# A helical minibinder against an archaeal N-acetyltransferase

The covered surface belongs to a ribosomal-protein-alanine N-acetyltransferase from the TACK group of archaea. It combines tyrosine-bearing loops, neighboring helices and an exposed stretch of sheet, across which lies the second helix of a 75-residue binder.

Target sequence: MQVAFRRATDRDIEEIARLERSLFGVDAYSRSLLHYLLRNADFFEVAVDEGRGLVVGYIIGEVRGSVGHLISIGVDRRYQRRGIGSGLLGRFIGFLKERGVGKAYLEVSVNNSQAVRFYEKHGFRVLGRVGSYYSDGSDAYVMLLEL

Starting binder: NKEKVREARDKYLEILKEIIKLKFPDASNRELNFRALNVIQAALAKYPPPKSDEEAIELYKKLAKKAKKKLEKLK

Nothing here is measured: every structure and every effect on binding is a prediction. Each round mutates the baseline, the best design so far. Mutated residues are always the binder's, and the partners they touch are the target's.

## The start of helix 2 and the target's loops

Round 1 changes Arg30 to Met, Glu31 to Gly and Leu37 to Tyr. Arg30 forms a salt bridge with target Glu20, hydrogen-bonds to Asp27, Ser72 and the Tyr133 backbone, and lies among Phe24, Tyr29, Tyr133 and Tyr134. Glu31 hydrogen-bonds to Ser30 and rests on Tyr29 and Leu33, while Leu37 grazes Tyr133. On a quick pass, the set seems to hurt predicted binding badly. No reliable pose emerges, plausibly because methionine and glycine lack the polar groups these sites use.

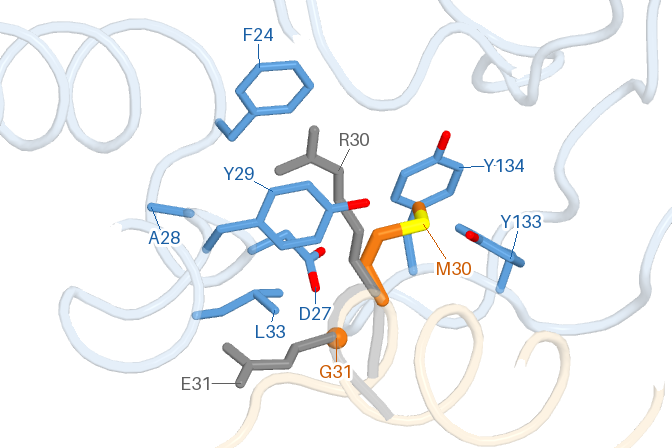
Arg30 to Met and Glu31 to Gly, overlaid on the baseline pose near target Asp27, Tyr29 and Tyr133, with old side chains gray, new ones orange and target residues blue. In every panel, a dashed line is a polar contact in that particular model; the description keeps to bonds found in a majority of the models.

Round 2 takes Arg30 to Val, Glu31 to Leu and Arg35 to Lys; Arg35 leans on target Leu33. For the modelled complex, the variant is strongly affinity-reducing. Its placement is again uncertain. Valine is short and uncharged, so it probably cannot stand in for an arginine reaching Glu20.

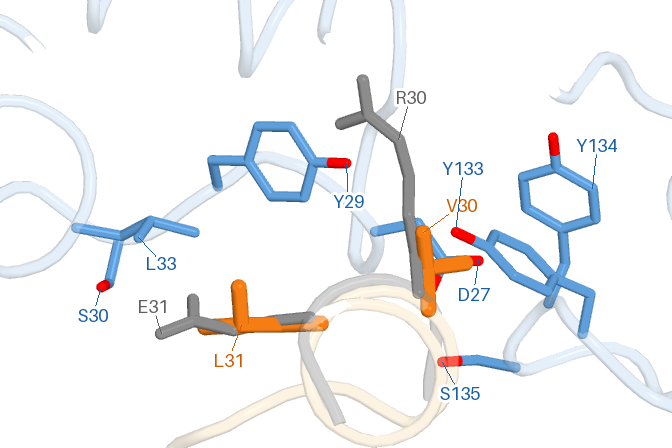
Arg30 to Val and Glu31 to Leu, overlaid on the baseline pose beside target Asp27, Ser30 and Leu33.

Round 3 tries Phe24 to Asn, Asn29 to Met and Phe34 to Trp. Binder Phe24 brushes Ser32, Asn29 hydrogen-bonds to Tyr134 and Ser135, and Phe34 sits against target Tyr29, Leu33, Leu37, His69 and Ile71. Predicted binding drops sharply. Asn24 makes no lasting contact, Met29 keeps only packing, and Trp34 leaves Tyr29 and His69. Binder Glu31 also releases Ser30, suggesting that the helix seats less well.

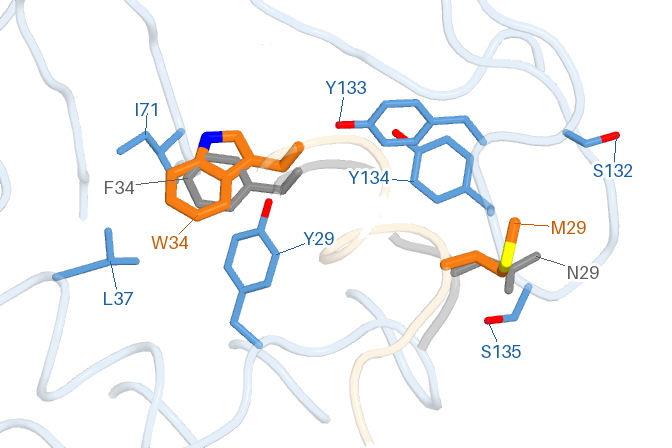
Phe34 to Trp and Asn29 to Met, with target Tyr29, Ile71, Tyr134 and Ser135.

Round 4 changes Ser28 to Lys, Glu31 to Gln and Arg35 to Ala, at positions touching Asp27, Ser30 and Leu33 respectively. At first look, the set seems very harmful to computed binding. Lys28 only skims Asp27, Gln31 loses the Ser30 hydrogen bonds, and Ala35 touches nothing steadily. New bonds elsewhere, to Arg129 and Glu62, apparently cannot offset a looser hold on this loop.

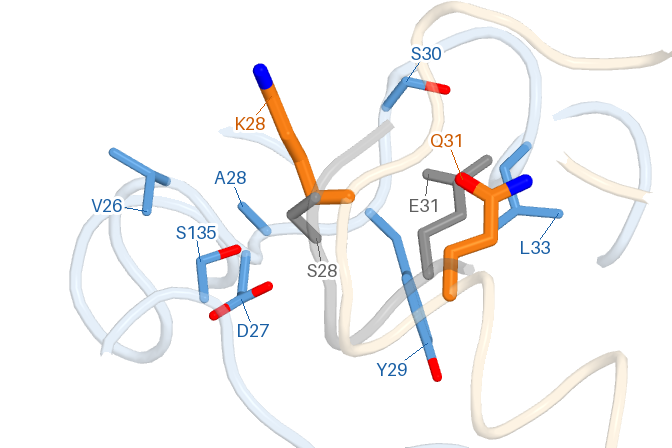
Glu31 to Gln and Ser28 to Lys near target Asp27, Ser30 and Leu33.

Round 5 makes Ser28 to Pro, Arg30 to Met and Phe34 to Asp, altering the Asp27 hydrogen bond, the Glu20 salt bridge and the packing on Ile71. The variant is predicted to reduce affinity greatly. No dependable complex forms. Besides losing the arginine, it puts a charge on a mostly hydrophobic patch, which is likely costly.

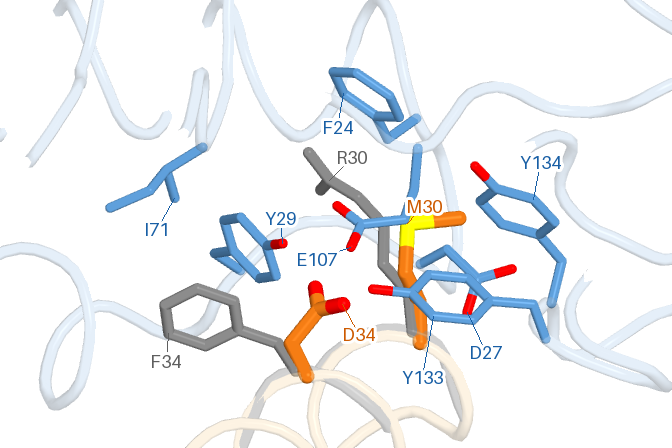
Arg30 to Met and Phe34 to Asp, overlaid on the baseline pose with target Asp27, Tyr29 and Ile71.

## Along helix 2 toward the sheet

Round 6 tries Phe34 to Gln, Arg35 to Trp and Asn38 to Gln. The first two touch target Leu33, and Asn38 contacts Arg64. Binding holds about steady, per the model. Gln34 retains Tyr29, Leu33 and Ile71, Trp35 spreads over Ser32, Leu33 and Tyr36, and Gln38 hydrogen-bonds to Glu62. Gains and losses may cancel, but position 34 seems not to require a ring.

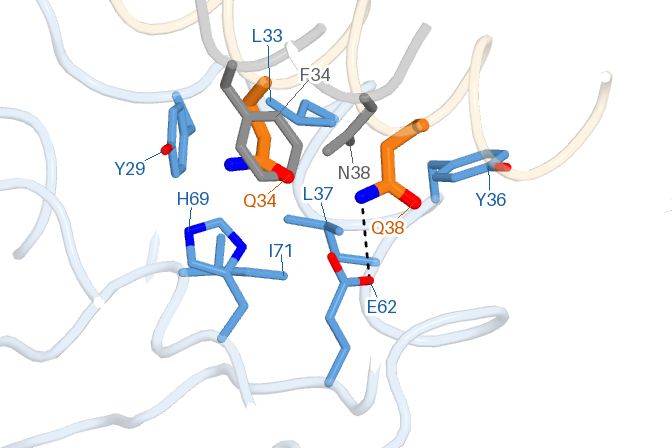
Phe34 to Gln and Asn38 to Gln, with target Tyr29, Glu62 and Ile71.

Round 7 changes Ser28 to Gln, Arg30 to Phe and Asn33 to Met. Ser28 and Arg30 both hold Asp27, and Asn33 hydrogen-bonds to the Tyr133 backbone. A quick pass suggests severe damage to predicted binding. The pose is unresolved. Phenylalanine might suit the surrounding aromatics, but it offers nothing to Glu20 or Ser72.

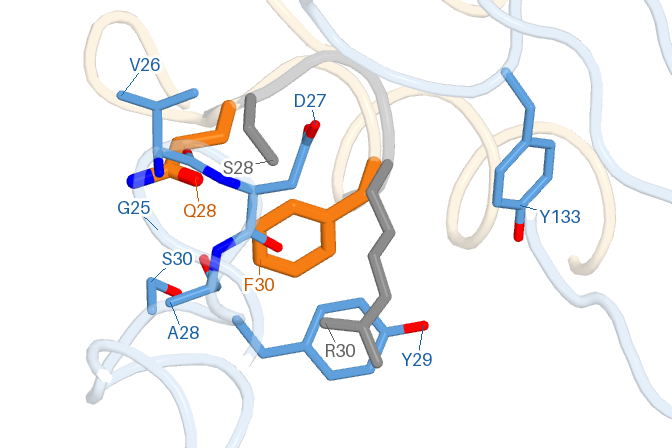
Arg30 to Phe and Ser28 to Gln, overlaid on the baseline pose near target Asp27, Tyr29 and Tyr133.

Round 8 takes Lys17 to Met, Arg35 to Met and Asn38 to Tyr. Lys17 has no stable partner, while the others touch Leu33 and Arg64 respectively. In the computed complex, this variant reduces affinity. Neither methionine engages the target. Tyr38 hydrogen-bonds to Arg64 while binder Gln41 stops doing so, so the ring may merely displace an existing bond.

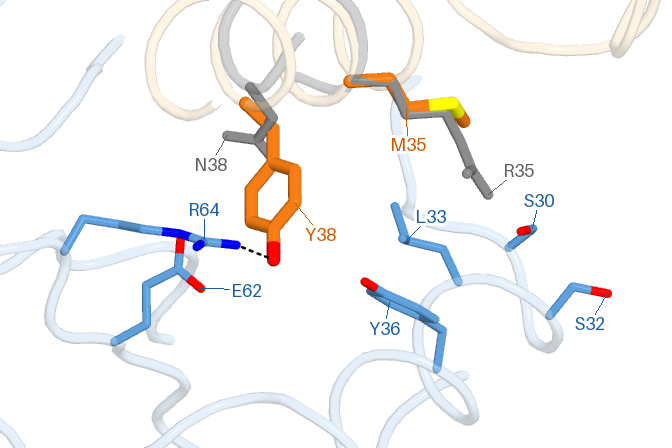
Asn38 to Tyr and Arg35 to Met beside target Leu33, Glu62 and Arg64.

Round 9 tries Arg30 to Met, Glu31 to Asp and Gln41 to Tyr. The first two grip the loop spanning target Asp27 to Ser30, and Gln41 hydrogen-bonds to Arg64 and Tyr105. Modelled binding falls steeply, with no trustworthy pose. Keeping an acid at 31 does not rescue the variant, which fits the lost arginine being a major cause.

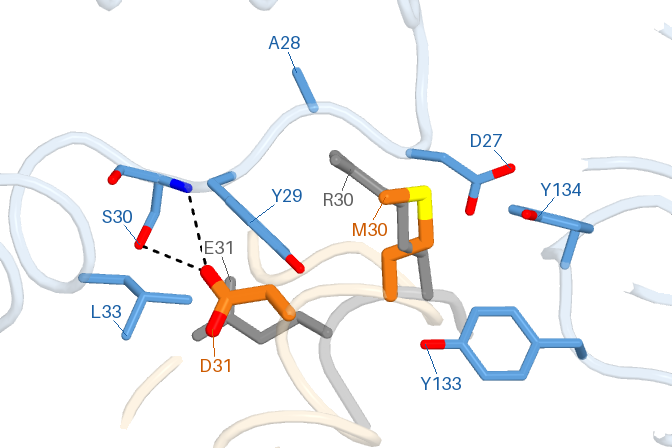
Arg30 to Met and Glu31 to Asp, with target Asp27, Tyr29 and Ser30.

Round 10 changes Arg30 to Trp, Asn33 to Ile and Arg35 to Met. The first two contact Tyr133, and the third Leu33. On a first pass, predicted binding suffers heavily. The binder finds no clear position, probably because hydrophobic bulk cannot replace the side-chain hydrogen bonds.

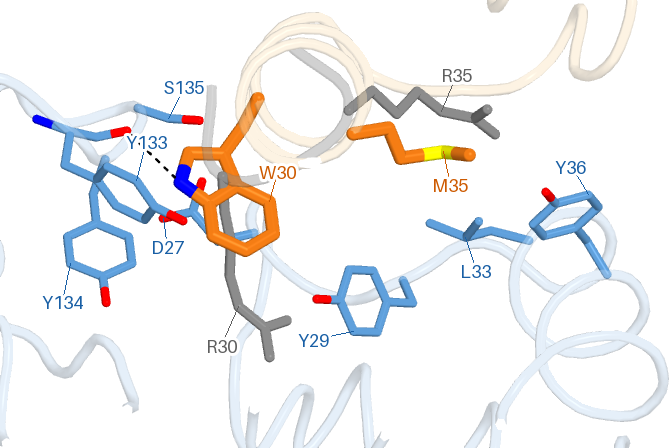
Arg30 to Trp and Arg35 to Met near target Asp27, Leu33 and Tyr133.

## Helices 1 and 2 beside the target's Arg129 to Ser135 segment

Round 11 makes Arg9 to Leu, Phe34 to Leu and Asn38 to Gln. Arg9 has no regular contact, Phe34 covers the patch around Ile71, and Asn38 meets Arg64. For the modelled complex, the variant is affinity-enhancing, and all three mutations enter the baseline. Leu9 stays free, Leu34 keeps the old packing except for His69, and Gln38 reaches Glu62. Binder Arg35 also bonds to Ser32. Gln38 appeared in neutral round 6 too, so the benefit may depend on the combination.

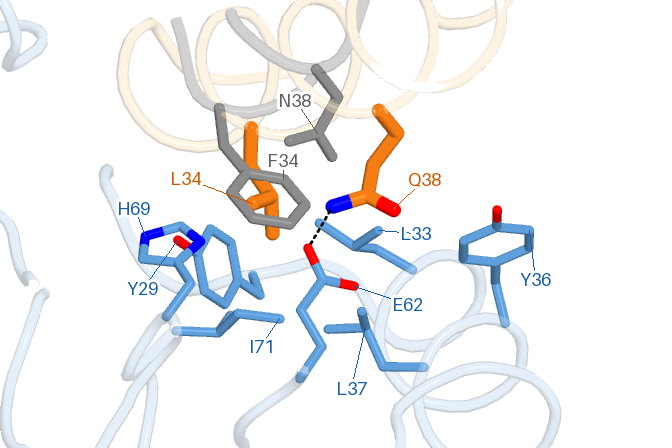
Phe34 to Leu and Asn38 to Gln, with target Tyr29, Leu33, Glu62 and Ile71.

Round 12 tries Leu9 back to Arg, Asn33 to Ser and, in helix 3, Ala64 to Gly. Only Asn33 touches the target, at Tyr133. Predicted binding rises, and this variant becomes the baseline. Ser33 keeps the Tyr133 backbone bond, and Gly64 has no partner. Helix 1 now engages: binder Arg9, Asp10 and Lys17 hydrogen-bond to the backbones of Arg129, Gly131 and Ser132, and Arg6 rests on Arg129. Meanwhile, Leu34 leaves target Leu33 and Leu37, and Ser28 loses its Asp27 bond. Arg9 was idle in the starting design, so the smaller serine or the glycine may let helix 1 settle closer.

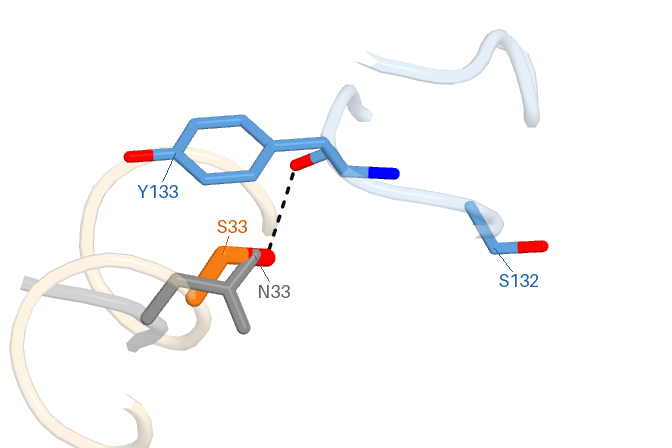
Asn33 to Ser beside target Ser132 and Tyr133.

Round 13 changes Lys17 to Arg, Ser33 to Lys and Arg35 to Ser. The first two bond to the backbone at Ser132 and Tyr133, and Arg35 now only grazes Leu33. A quick look suggests much weaker predicted binding. Both backbone bonds vanish, as do the holds of binder Arg6, Arg9 and Asp10 on Arg129 and Gly131. The long Lys33 may prop this segment away from helix 1.

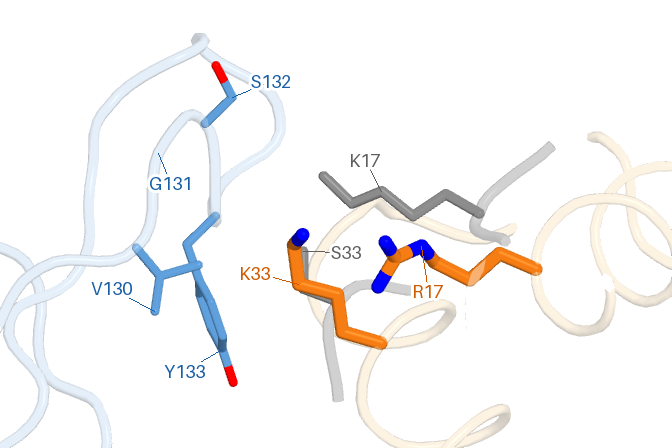
Ser33 to Lys and Lys17 to Arg, with target Gly131, Ser132 and Tyr133.

Round 14 takes Glu14 to Asp, Leu34 to Lys and Leu37 to Gln. Glu14 skims Gly131 and Ser132, Leu34 lies on Tyr29 and Ile71, and Leu37 on Tyr133. The variant greatly reduces computed affinity. Lys34 keeps that packing and adds a salt bridge to Glu107, but Asp14 makes no contact, Gln37 leaves Tyr133, and helix 1 loosens. The cost of burying polar groups may outweigh the new ion pair.

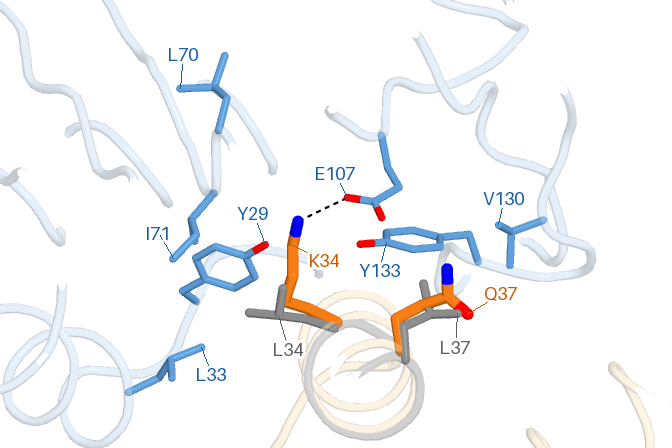
Leu34 to Lys and Leu37 to Gln near target Ile71, Glu107 and Tyr133.

## The center and flanks of the site

Round 15 tries Arg30 to Lys, Glu31 to Trp and Leu37 to Trp, whose partners include Glu20, Ser30 and Tyr133 respectively. Binding drops a long way, per the model. Lys30 stays by Asp27 but misses Glu20 and Ser72, Trp31 trades hydrogen bonds for packing, and Trp37 moves to Val130. Positive charge alone seems a poor substitute for arginine's broad guanidinium group.

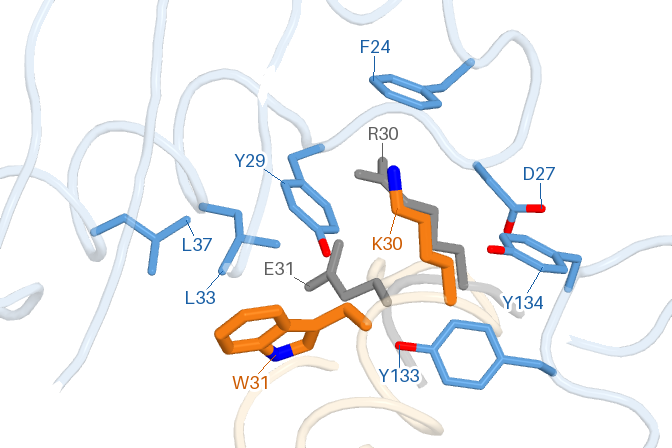
Arg30 to Lys and Glu31 to Trp, with target Asp27, Tyr29 and Leu33.

Round 16 changes the same positions, with the same partners: Arg30 to Met, Glu31 to Ala and Leu37 to Ile. On a quick pass, this seems to hurt predicted binding severely. No convincing pose remains, so the helix 1 contacts apparently cannot carry the complex alone.

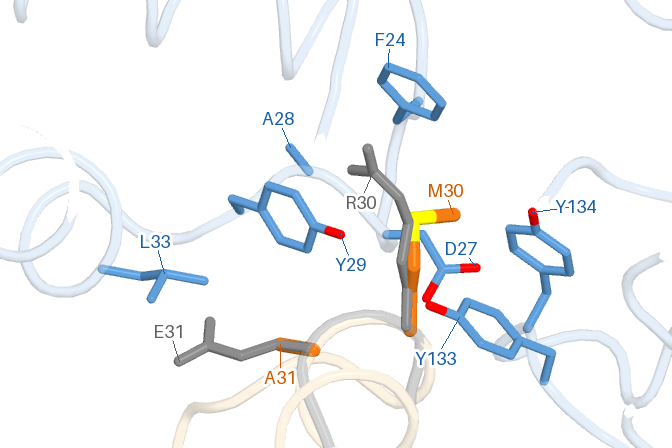
Arg30 to Met and Glu31 to Ala, overlaid on the baseline pose near target Asp27, Tyr29 and Tyr133.

Round 17 makes Asp10 to Arg, Arg30 to Lys and Leu34 to Phe, at positions touching Gly131, Glu20 and Ile71 respectively. In the modelled complex, the variant is strongly affinity-reducing. Phe34 regains Leu33 and His69, but Arg10 has no partner and helix 1 releases Arg129. Lys30 again misses Glu20 and Ser72, a loss that extra packing seems unable to repay.

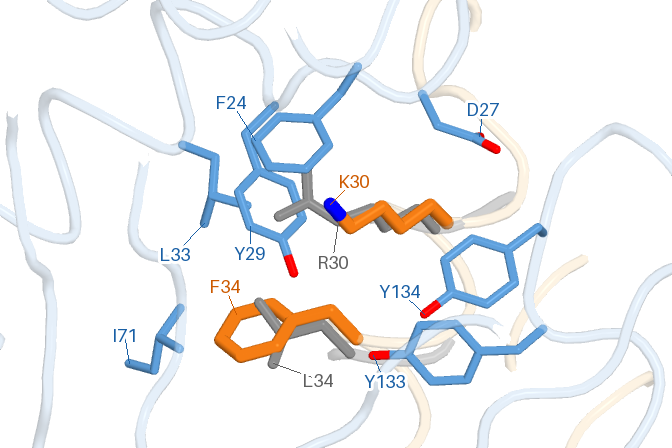
Arg30 to Lys and Leu34 to Phe, with target Asp27, Tyr29, Leu33 and Ile71.

Round 18 tries Arg6 to Gln, Asn29 to Tyr and Glu31 to Arg. Arg6 rests on Arg129, Asn29 bonds to Ser132, Tyr134 and Ser135, and Glu31 bonds to Ser30. Computed binding plunges, and the pose becomes indeterminate even with binder Arg30 present. Its neighbors probably matter too, with tyrosine too bulky at 29 or the reversed charge unsuitable at 31.

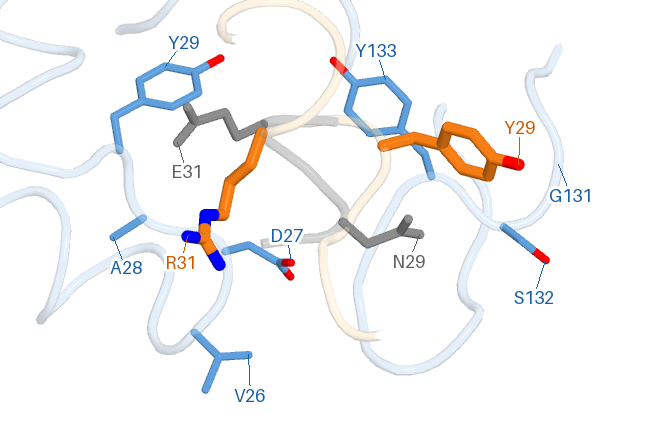
Asn29 to Tyr and Glu31 to Arg near target Asp27, Tyr29 and Ser132.

Round 19 changes Asp10 to Ser, Gln38 to Lys and Gln41 to Tyr. Asp10 bonds to Gly131, Gln38 to Glu62, and Gln41 to Arg64 and Tyr105. At first look, the set seems to hurt predicted binding. Ser10 loses contact, and Tyr41 only leans on Tyr105. Lys38 pairs with Glu62 and bonds to His69, but repulsion from nearby Arg64 may offset this.

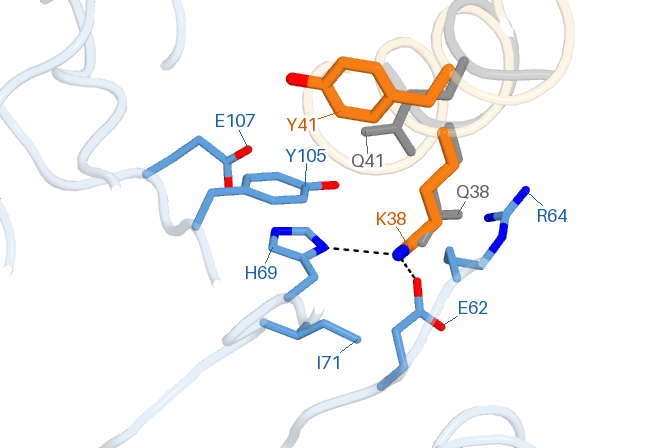
Gln38 to Lys and Gln41 to Tyr, with target Glu62, Arg64 and Tyr105.

## What this target wants

The best design is that of round 12, with a confidently predicted interface. It differs from the start by Asn33 to Ser, Phe34 to Leu, Asn38 to Gln and Ala64 to Gly.

Final binder: NKEKVREARDKYLEILKEIIKLKFPDASNRELSLRALQVIQAALAKYPPPKSDEEAIELYKKLGKKAKKKLEKLK

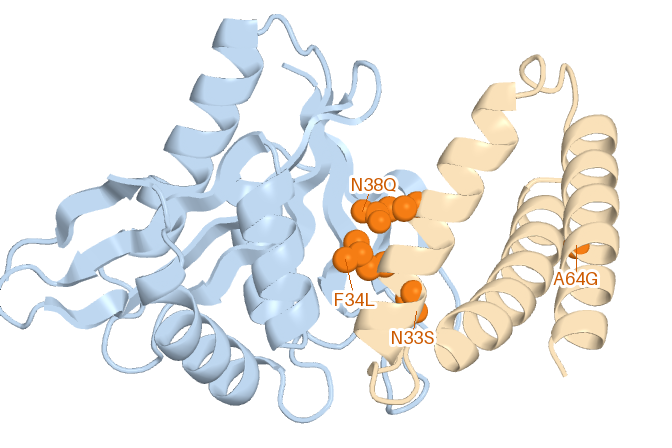
The final complex, with the target pale blue, the binder pale orange and side chains that differ from the start as orange spheres.

Since mutations always come in groups, single-position preferences are inferences. Above all, the predictions favor binder Arg30, which reaches Glu20 and Ser72 between the target's aromatic rings; every variant replacing it fares far worse. They favor Asn29 and Glu31 alongside it, hydrogen-bonding to the target's loops.

Further along the binder, they favor a small polar residue at 33, leucines at 34 and 37 against target Tyr29, Ile71 and Tyr133, and neutral glutamines at 38 and 41 for the mixed charges of Glu62 and Arg64. On helix 1, Arg6, Arg9, Asp10 and Lys17 add a hold on target residues 129 to 132, largely through their backbone.

The predictions disfavor hydrophobic residues or lysine at 30, bulk at 29 and 33, charge at 34, and trading established hydrogen bonds for extra packing.